User: How can a small helical binder grip a surface where aromatic rings, which favor burial, lie among charged groups that need water or a polar partner? The target is a bacterial DUF433 domain-containing protein, and the design is a 79-residue minibinder.

Target sequence: MKGRFAMKARGKTVHKTDYPHIVKTEGVNGGAATIEGTRIAVWHVVGYYYELGMSVEAILLDWDYLKPAAIFSALAYYHDNKREIDKLREENSYEHWLEHHAHKAAQTSPQ

Starting binder: MSEKEKRVAYLRKKVIMLALELAFIVGDKELESILLEYVEEMDEEALERAAEVLREAIMSEPIDPKKVAKEIEEISKSQ

Structure prediction before any mutation:
């Protein structure tokens, strides 16, 4: 019934969150939390920061149109919404991909 | 691990993450396999090029998955 209270509009419906710069837009990134005005999802930022170990500065070099505040807000959103974000990461993580493809790409003597 | 080996491992992980992100955005799980078929065999230069292609695709309007897949395949074969 959640869709019953969201406006059905010809354009995409944007739902603001309690976090500046972080929105959920129907039809964008599967409705996942994203940085407003972009396709960059919170779970992407979390992956760069925690899985790749990229600094905020390094992330901004790759995505130079983002504001630092948006990155920090995405990380704050994550820590308050870990179950939601971790579910998205579970199916799209490096570790998941490695396990899914391990028997196809695996060698008996990895270098 | 040498610094070169650390760099290659980092780039491979980045390419894999970018490809997974693109496939999720497009809504096509099979795209993961297509983009990553040769990722384990890519050298440092190929990985850098692949990461750039994937990062640019995520930002593009519209996203053209077939064009991206073709570019990645050509990078893997040119090394």
């Amino acid at each position: 019934m959640k869709g019953r209270f969201a406006m059905k509009a010809r354009g995409k419906t944007v739902h603001k969150t309690d976090y500046p710069h972080i929105v959920k837009t129907e039809g964008v990134n599967g409705g996942a939390a994203t940085i407003e005005g972009t396709r960059i999802a919170v779970w992407h930022v979390v992956g760069y920061y925690y899985e790749l170990g990229m600094s905020v500065e390094a992330i901004l070099l790759d995505w130079d149109y983002l504001k630092p505040a948006a990155i920090f807000s995405a990380l704050a959103y994550y820590h308050d919404n870990k179950r939601e974000i971790d579910k998205l990461r579970e199916e799209n993580s490096y570790e998941h991909w490695l396990e899914h493809h391990a028997h196809k790409a695996a060698q008996t003597s990895p270098q | 691990m040498s610094e070169k080996e650390k760099r290659v491992a980092y780039l491979r992980k980045k390419v894999i993450m970018l490809a997974l992100e693109l496939a999720f955005i497009v809504g096509d799980k099979e795209l993961e396999s297509i983009l990553l078929e040769y990722v384990e065999e890519m050298d440092e230069e190929a990985l850098e090029r692949a990461a750039e292609v994937l990062r640019e695709a995520i930002m593009s309007e519209p996203i053209d998955p077939k064009k991206v897949a073709k570019e990645i395949e050509e990078i893997s074969k040119s090394q």

Model: It has to cover the rings without stranding the charges. At the start, binder helix 1 lies across target Trp43, His44, Tyr48 and Leu52, helix 2 meets target Trp97, and helix 3 and the following loop reach target Arg39, Asp62, Trp63 and Tyr65. All structures and binding effects here are computed predictions, not laboratory measurements. Each trial makes a replacement in the best binder so far, called the reference.

User: What does V39M do in helix 2?

Model: Predicted binding is stronger with V39M, so it enters the reference. Binder Val39 rests against target Trp97, whereas the methionine has no steady target partner. Nearby, binder Glu32 gains packing and Ser33 a hydrogen bond with target Trp97, and binder Leu36 meets target Tyr94, although helix 1 gives up some packing. The benefit may be indirect, arising from how helix 2 settles.

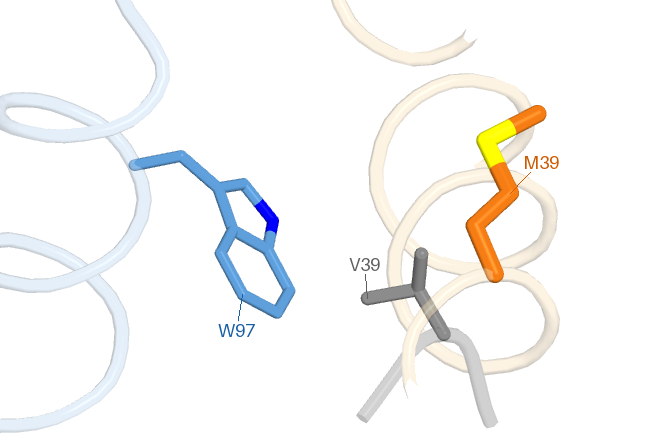
V39M is shown near target Trp97, with the old side chain gray, the new one orange and target residues blue. Each close-up shows one of several predicted models, with close polar atoms joined by dashes; the text goes by what most predictions agree on, which may be fewer bonds.

User: And K14F, in helix 1?

Model: K14F makes predicted affinity fall. Binder Lys14 lies against target Leu52 and forms a salt bridge with target Asp62. Phenylalanine touches target Tyr48, Leu52 and Met54 but cannot pair charges, and binder Glu21 loses its hydrogen bonds to target His44 and Tyr48. The added packing apparently fails to repay the polar losses.

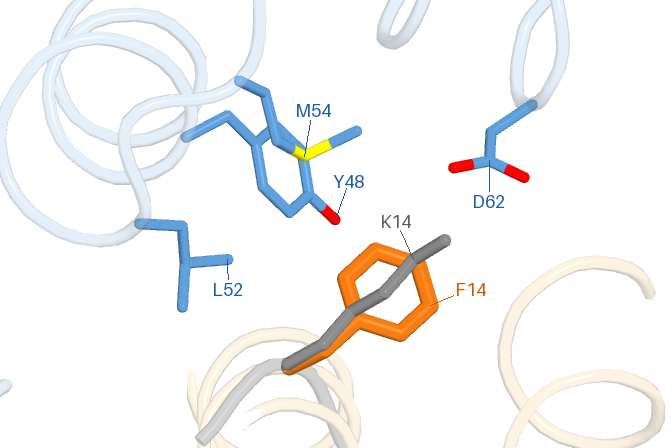
K14F is shown with target Tyr48, Leu52, Met54 and Asp62.

User: What about K14G at the same position?

Model: Computed binding goes down with K14G too. Glycine only grazes target Leu52 and offers nothing to target Asp62. Both replacements remove the salt bridge, which suggests that it matters, though glycine may also loosen the helix.

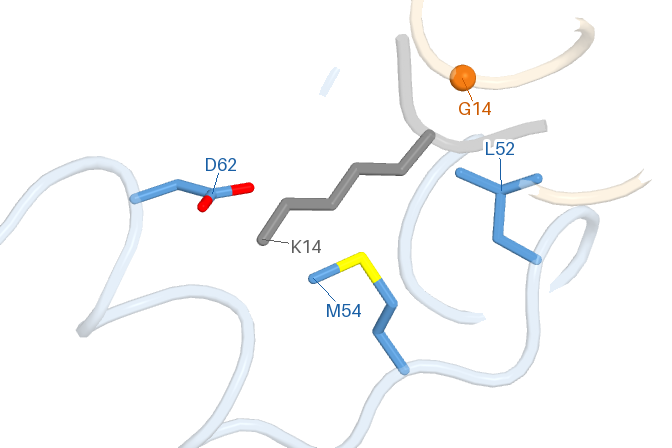
K14G appears beside target Leu52, Met54 and Asp62.

User: How does L20H fare, further along helix 1?

Model: Predicted affinity decreases with L20H. Binder Leu20 nestles against target Asn92, Ser93 and Tyr94. Histidine gains a backbone hydrogen bond to target Asn92 but packs only against that residue, and some contacts elsewhere disappear. Its rigid ring may fit this stretch poorly.

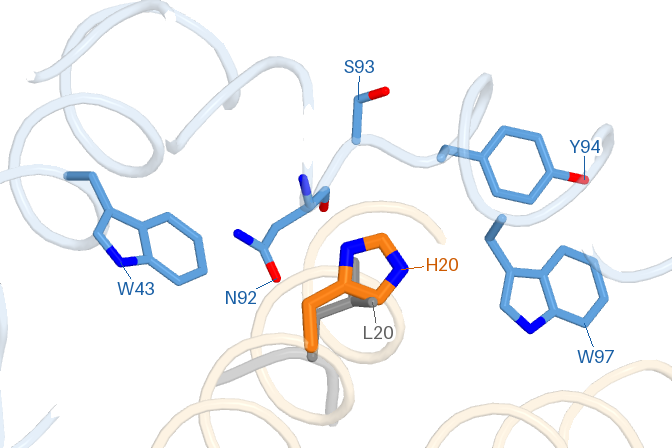
L20H is drawn among target Trp43, Asn92, Ser93, Tyr94 and Trp97.

User: What happens with R55S in helix 3?

Model: R55S leaves predicted binding far weaker. Binder Arg55 lies against target Asp62 and Trp63, while serine scarcely reaches the tryptophan. Binder Met17 and Leu20 also lose some packing. Arginine probably suits this spot because it is long enough to cover a ring while bringing positive charge toward an acid.

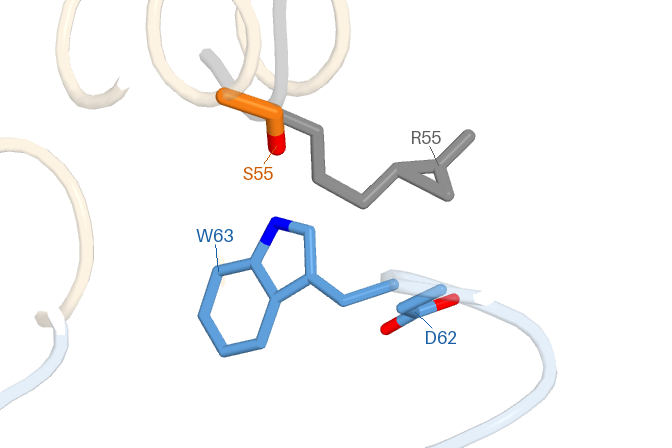
R55S is shown with target Asp62 and Trp63.

User: And E21P, back in helix 1?

Model: Predicted affinity falls sharply with E21P. Binder Glu21 hydrogen-bonds to target His44 and Tyr48, whereas proline only packs against target Trp43 and His44. The binder shifts position, and its Phe24 loses target Trp43 and Leu88. Proline lacks the backbone amide hydrogen that a helix uses, so distortion of the helix is a plausible cause.

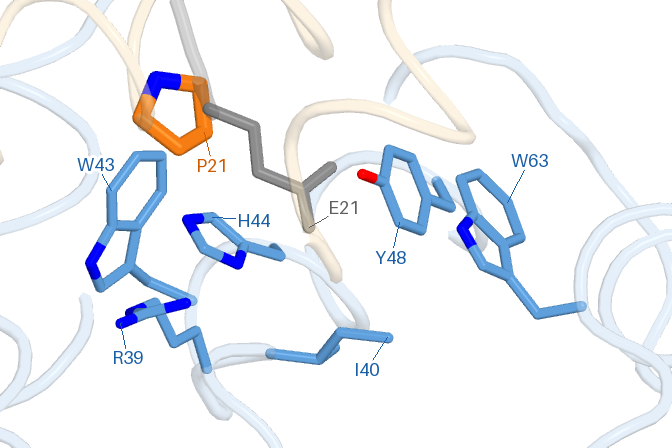
E21P appears with target Arg39, Ile40, Trp43, His44, Tyr48 and Trp63.

User: What does I16V do in the same helix?

Model: With I16V, computed binding goes down. Both isoleucine and the smaller valine touch target Tyr94, so the local contact does not explain the result. Elsewhere, binder Phe24, Ser33 and Leu36 lose their respective contacts with target Asn92, Trp97 and Tyr94, which may contribute.

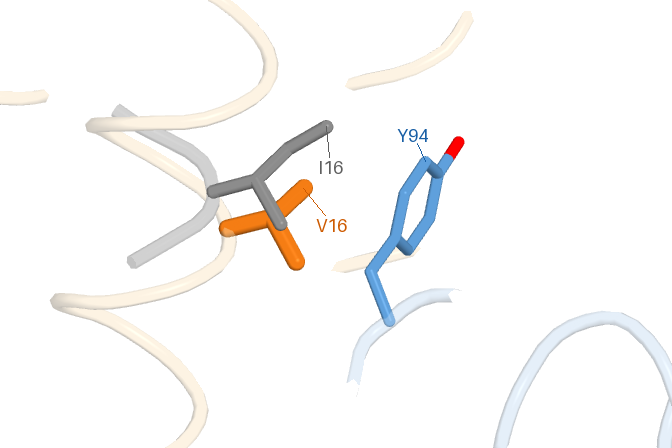
I16V is drawn beside target Tyr94.

User: How about I63Q, in the loop after helix 3?

Model: Predicted binding is weaker with I63Q. Binder Ile63 leans on target Arg39, but glutamine finds no lasting partner, and some contacts along binder helices 1 and 2 vanish. A nonpolar side chain may help hold the loop against the arginine.

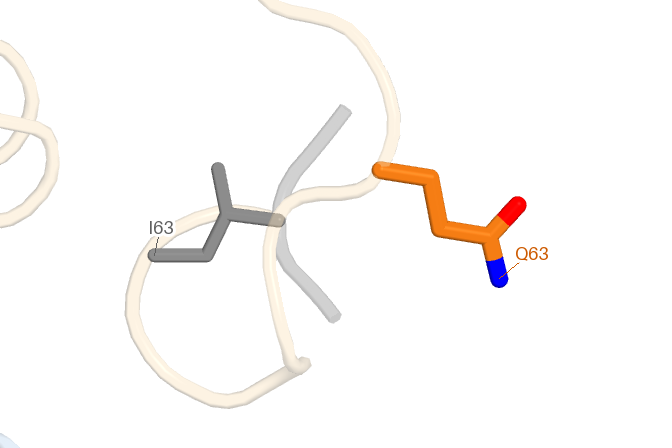
I63Q is shown with the old binder laid onto the new pose and no target residue near enough to draw.

User: What comes of I25S in helix 1?

Model: Predicted affinity is about unchanged by I25S, and the reference keeps isoleucine. Packing against target Arg39 and His44 gives way to a serine hydrogen bond with target Asn29. This exchange, along with gains and losses of packing elsewhere, seems to balance out.

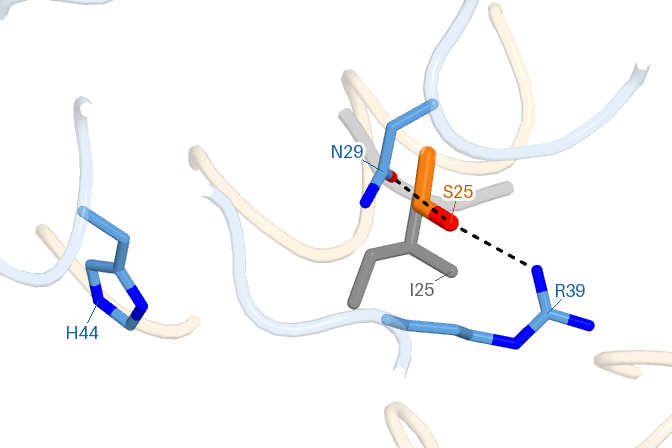
I25S appears with target Asn29, Arg39 and His44.

User: And P62E in the loop?

Model: Predicted affinity rises with P62E, which joins V39M in the reference. Binder Pro62 has no steady target contact, and glutamate merely brushes target Arg39. Next door, binder Glu61 trades its salt bridge with that arginine for a backbone hydrogen bond. Removing proline may free the loop to settle, and negative charge may suit the neighborhood, but the trial cannot separate these effects.

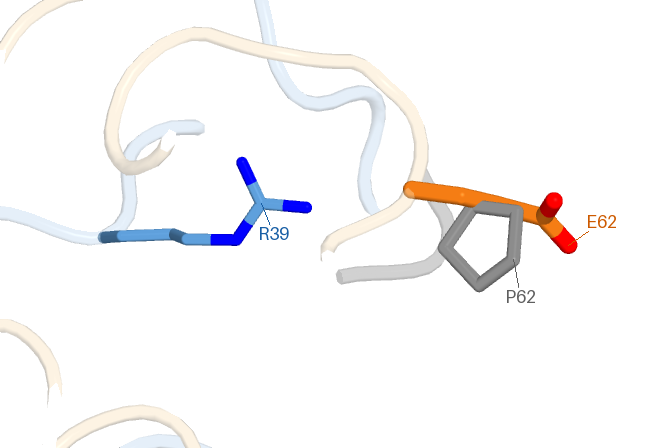
P62E is shown near target Arg39.

User: What does F24S do in helix 1?

Model: F24S makes predicted binding weaker. Binder Phe24 fits among target Asn29, Ala32, Trp43, Leu88 and Asn92. Serine hydrogen-bonds to target Asn29 and still touches Trp43, but loses the rest, probably leaving too much of this pocket empty.

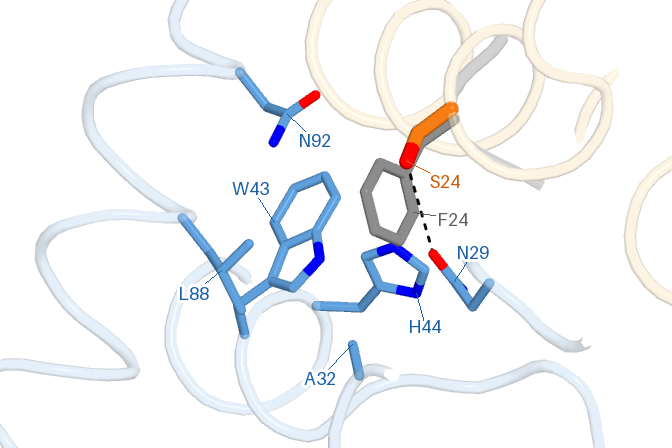
F24S is drawn among target Asn29, Ala32, Trp43, His44, Leu88 and Asn92.

User: How does M59R fare in helix 3?

Model: Computed binding goes up with M59R, and it is carried forward. Binder Met59 touches target Trp63 and Tyr65. Arginine keeps the tyrosine contact and makes a salt bridge with target Asp64. Binder Arg55 also exchanges a hydrogen bond to the backbone of target Asp62 for a salt bridge, while binder Tyr10 gains a hydrogen bond to the backbone of target Leu52. Positive charge appears to complement this acidic patch.

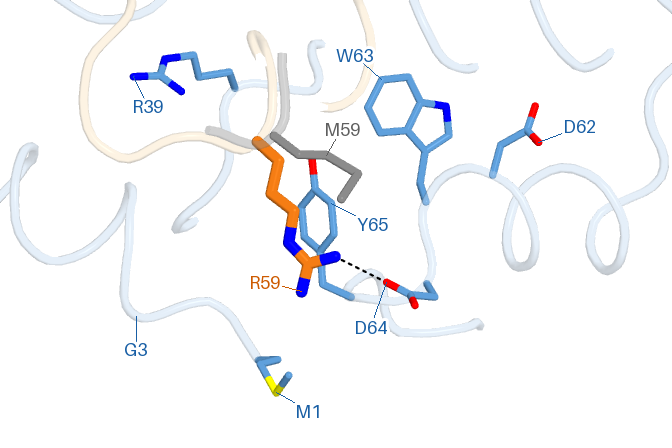
M59R appears with target residues including Asp62, Trp63, Asp64 and Tyr65.

User: What about E37S in helix 2?

Model: Predicted binding stays about level with E37S, so it is not adopted. Binder Glu37 rests against target Trp97, while serine makes no consistent contact. That packing seems dispensable, as does the hydrogen bond from binder Tyr10, which also disappears.

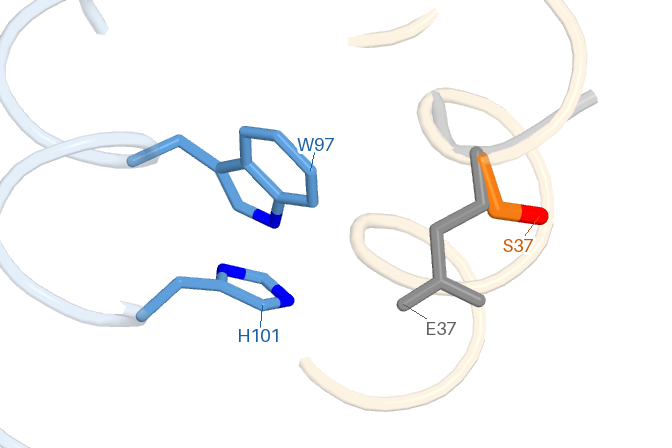
E37S is shown with target Trp97 and His101.

User: And L20Q in helix 1?

Model: L20Q leaves predicted affinity much the same, and leucine stays. In this reference, binder Leu20 touches target Ser93 and Tyr94. Glutamine keeps the tyrosine packing and hydrogen-bonds to the target backbone at Asn92, Ser93 and Tyr94. Its flexibility may let it follow this stretch where histidine cannot.

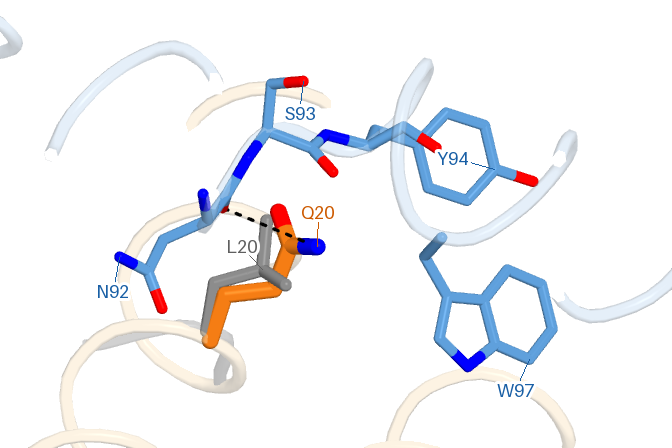
L20Q is drawn beside target Asn92, Ser93, Tyr94 and Trp97.

User: What happens with E21Q?

Model: Computed binding holds roughly steady with E21Q, so the reference stands. Binder Glu21 here packs against target His44 and Tyr48 and hydrogen-bonds to the tyrosine. Glutamine hydrogen-bonds to both, suggesting that the negative charge is unnecessary.

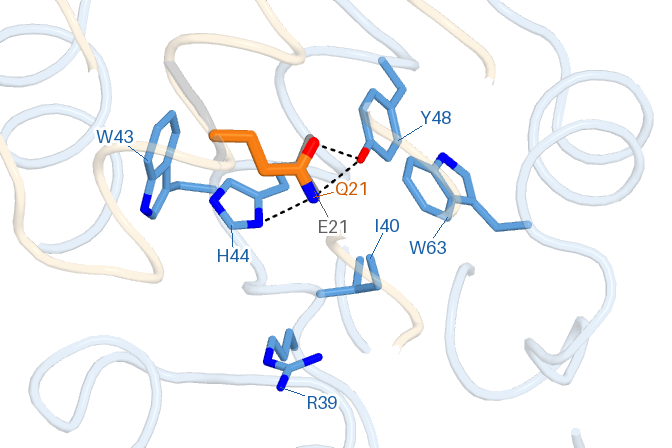
E21Q appears with target Arg39, Ile40, Trp43, His44, Tyr48 and Trp63.

User: How about F24Y?

Model: Predicted affinity hardly moves with F24Y, and phenylalanine remains. Tyrosine preserves packing against target Asn29, Trp43, Leu88 and Asn92, loses target Ala32, and hydrogen-bonds to the backbone of target Asn29. The new bond may only repay the cost of taking a hydroxyl out of water.

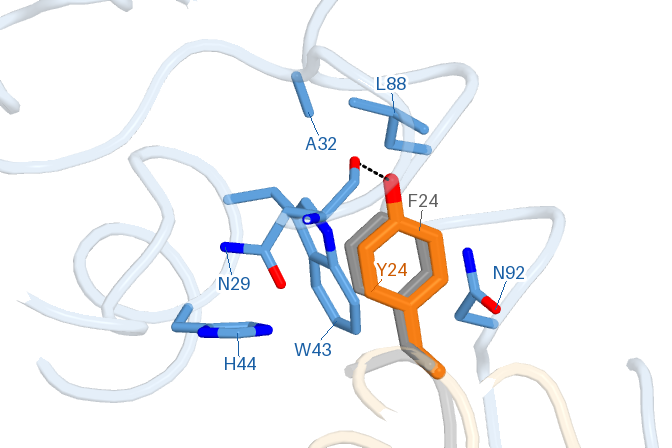
F24Y is shown among target Asn29, Ala32, Trp43, His44, Leu88 and Asn92.

User: What does K13R do in helix 1?

Model: Predicted binding is essentially unchanged by K13R, which is not kept. Both side chains hydrogen-bond to the backbone of target Glu51 and lie against target Leu52, so either long, basic residue seems to serve.

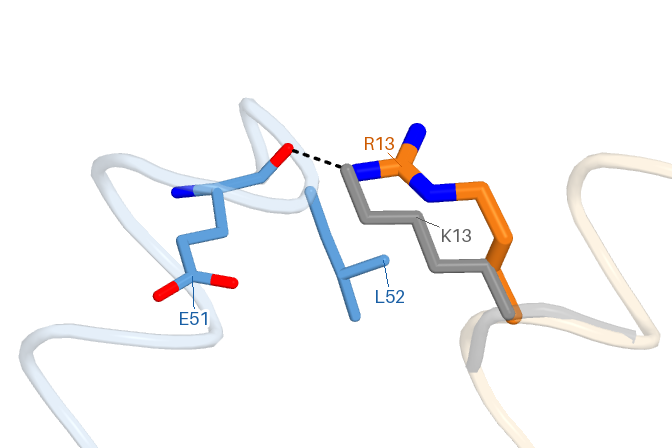
K13R is drawn beside target Glu51 and Leu52.

User: And F24H?

Model: With F24H, computed binding is about the same, and the reference is retained. Histidine keeps phenylalanine's contacts with target Asn29, Trp43 and Asn92, though not Ala32 or Leu88. Taken with the serine and tyrosine trials, this suggests that having a ring matters more than its polarity.

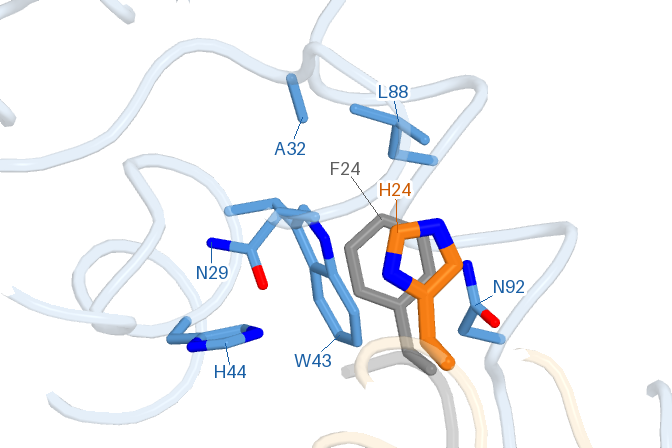
F24H appears among target Asn29, Ala32, Trp43, His44, Leu88 and Asn92.

User: What comes of E21F?

Model: E21F leaves predicted affinity roughly level, so glutamate stays. Phenylalanine gives up the hydrogen bond to target Tyr48 but packs against target Trp43, His44, Tyr48 and Trp63, which may compensate. This tolerance supports the inference that proline's problem lies in the backbone.

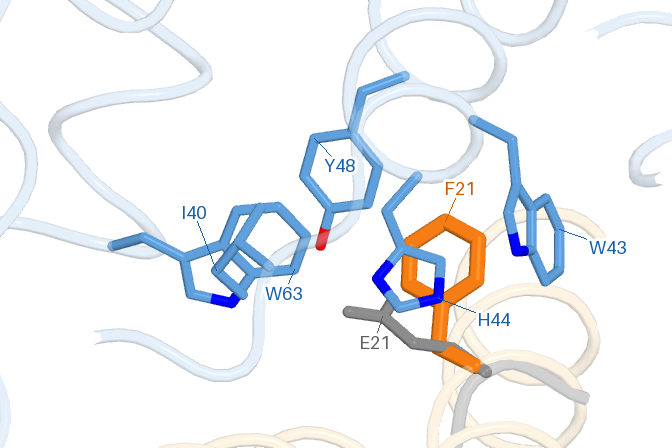
E21F is shown with target Ile40, Trp43, His44, Tyr48 and Trp63.

User: Which design is best overall?

Model: It is the one carrying V39M, P62E and M59R, whose predicted binding is far stronger than that of the starting design, with a confidently modelled interface.

Final binder: MSEKEKRVAYLRKKVIMLALELAFIVGDKELESILLEYMEEMDEEALERAAEVLREAIRSEEIDPKKVAKEIEEISKSQ

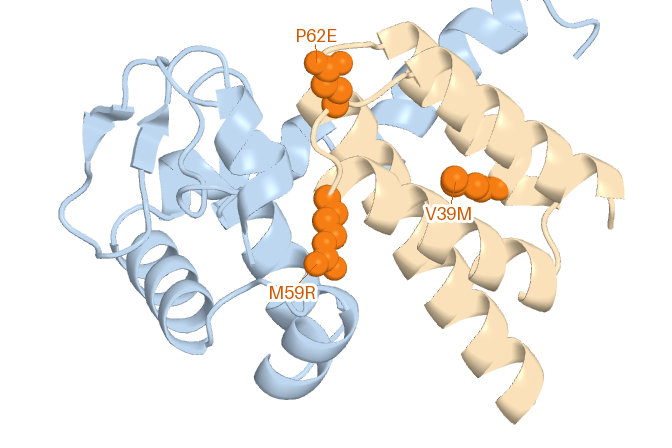
The whole final complex has the target in pale blue, the binder in pale orange and side chains that differ from the start as orange spheres.

User: So what does this target want from a binder?

Model: The predictions favor long, positive side chains at binder positions 14, 55 and 59, facing target Asp62 and Asp64 while covering nearby nonpolar surface. On binder helix 1, they favor a ring at 24, isoleucine over valine at 16, and leucine or glutamine at 20. Binder position 21 accepts glutamate, glutamine or phenylalanine. Near target Arg39, the binder loop does better with glutamate at 62 and isoleucine at 63, and methionine at binder position 39 seems to help helix 2 meet target Tyr94 and Trp97.

The predictions most strongly disfavor serine at binder position 55 and proline at 21. They also argue against phenylalanine or glycine at 14, histidine at 20, serine at 24 and glutamine at 63. Overall, they favor keeping helix 1 intact, its packing in place and the target's acids paired with positive charge.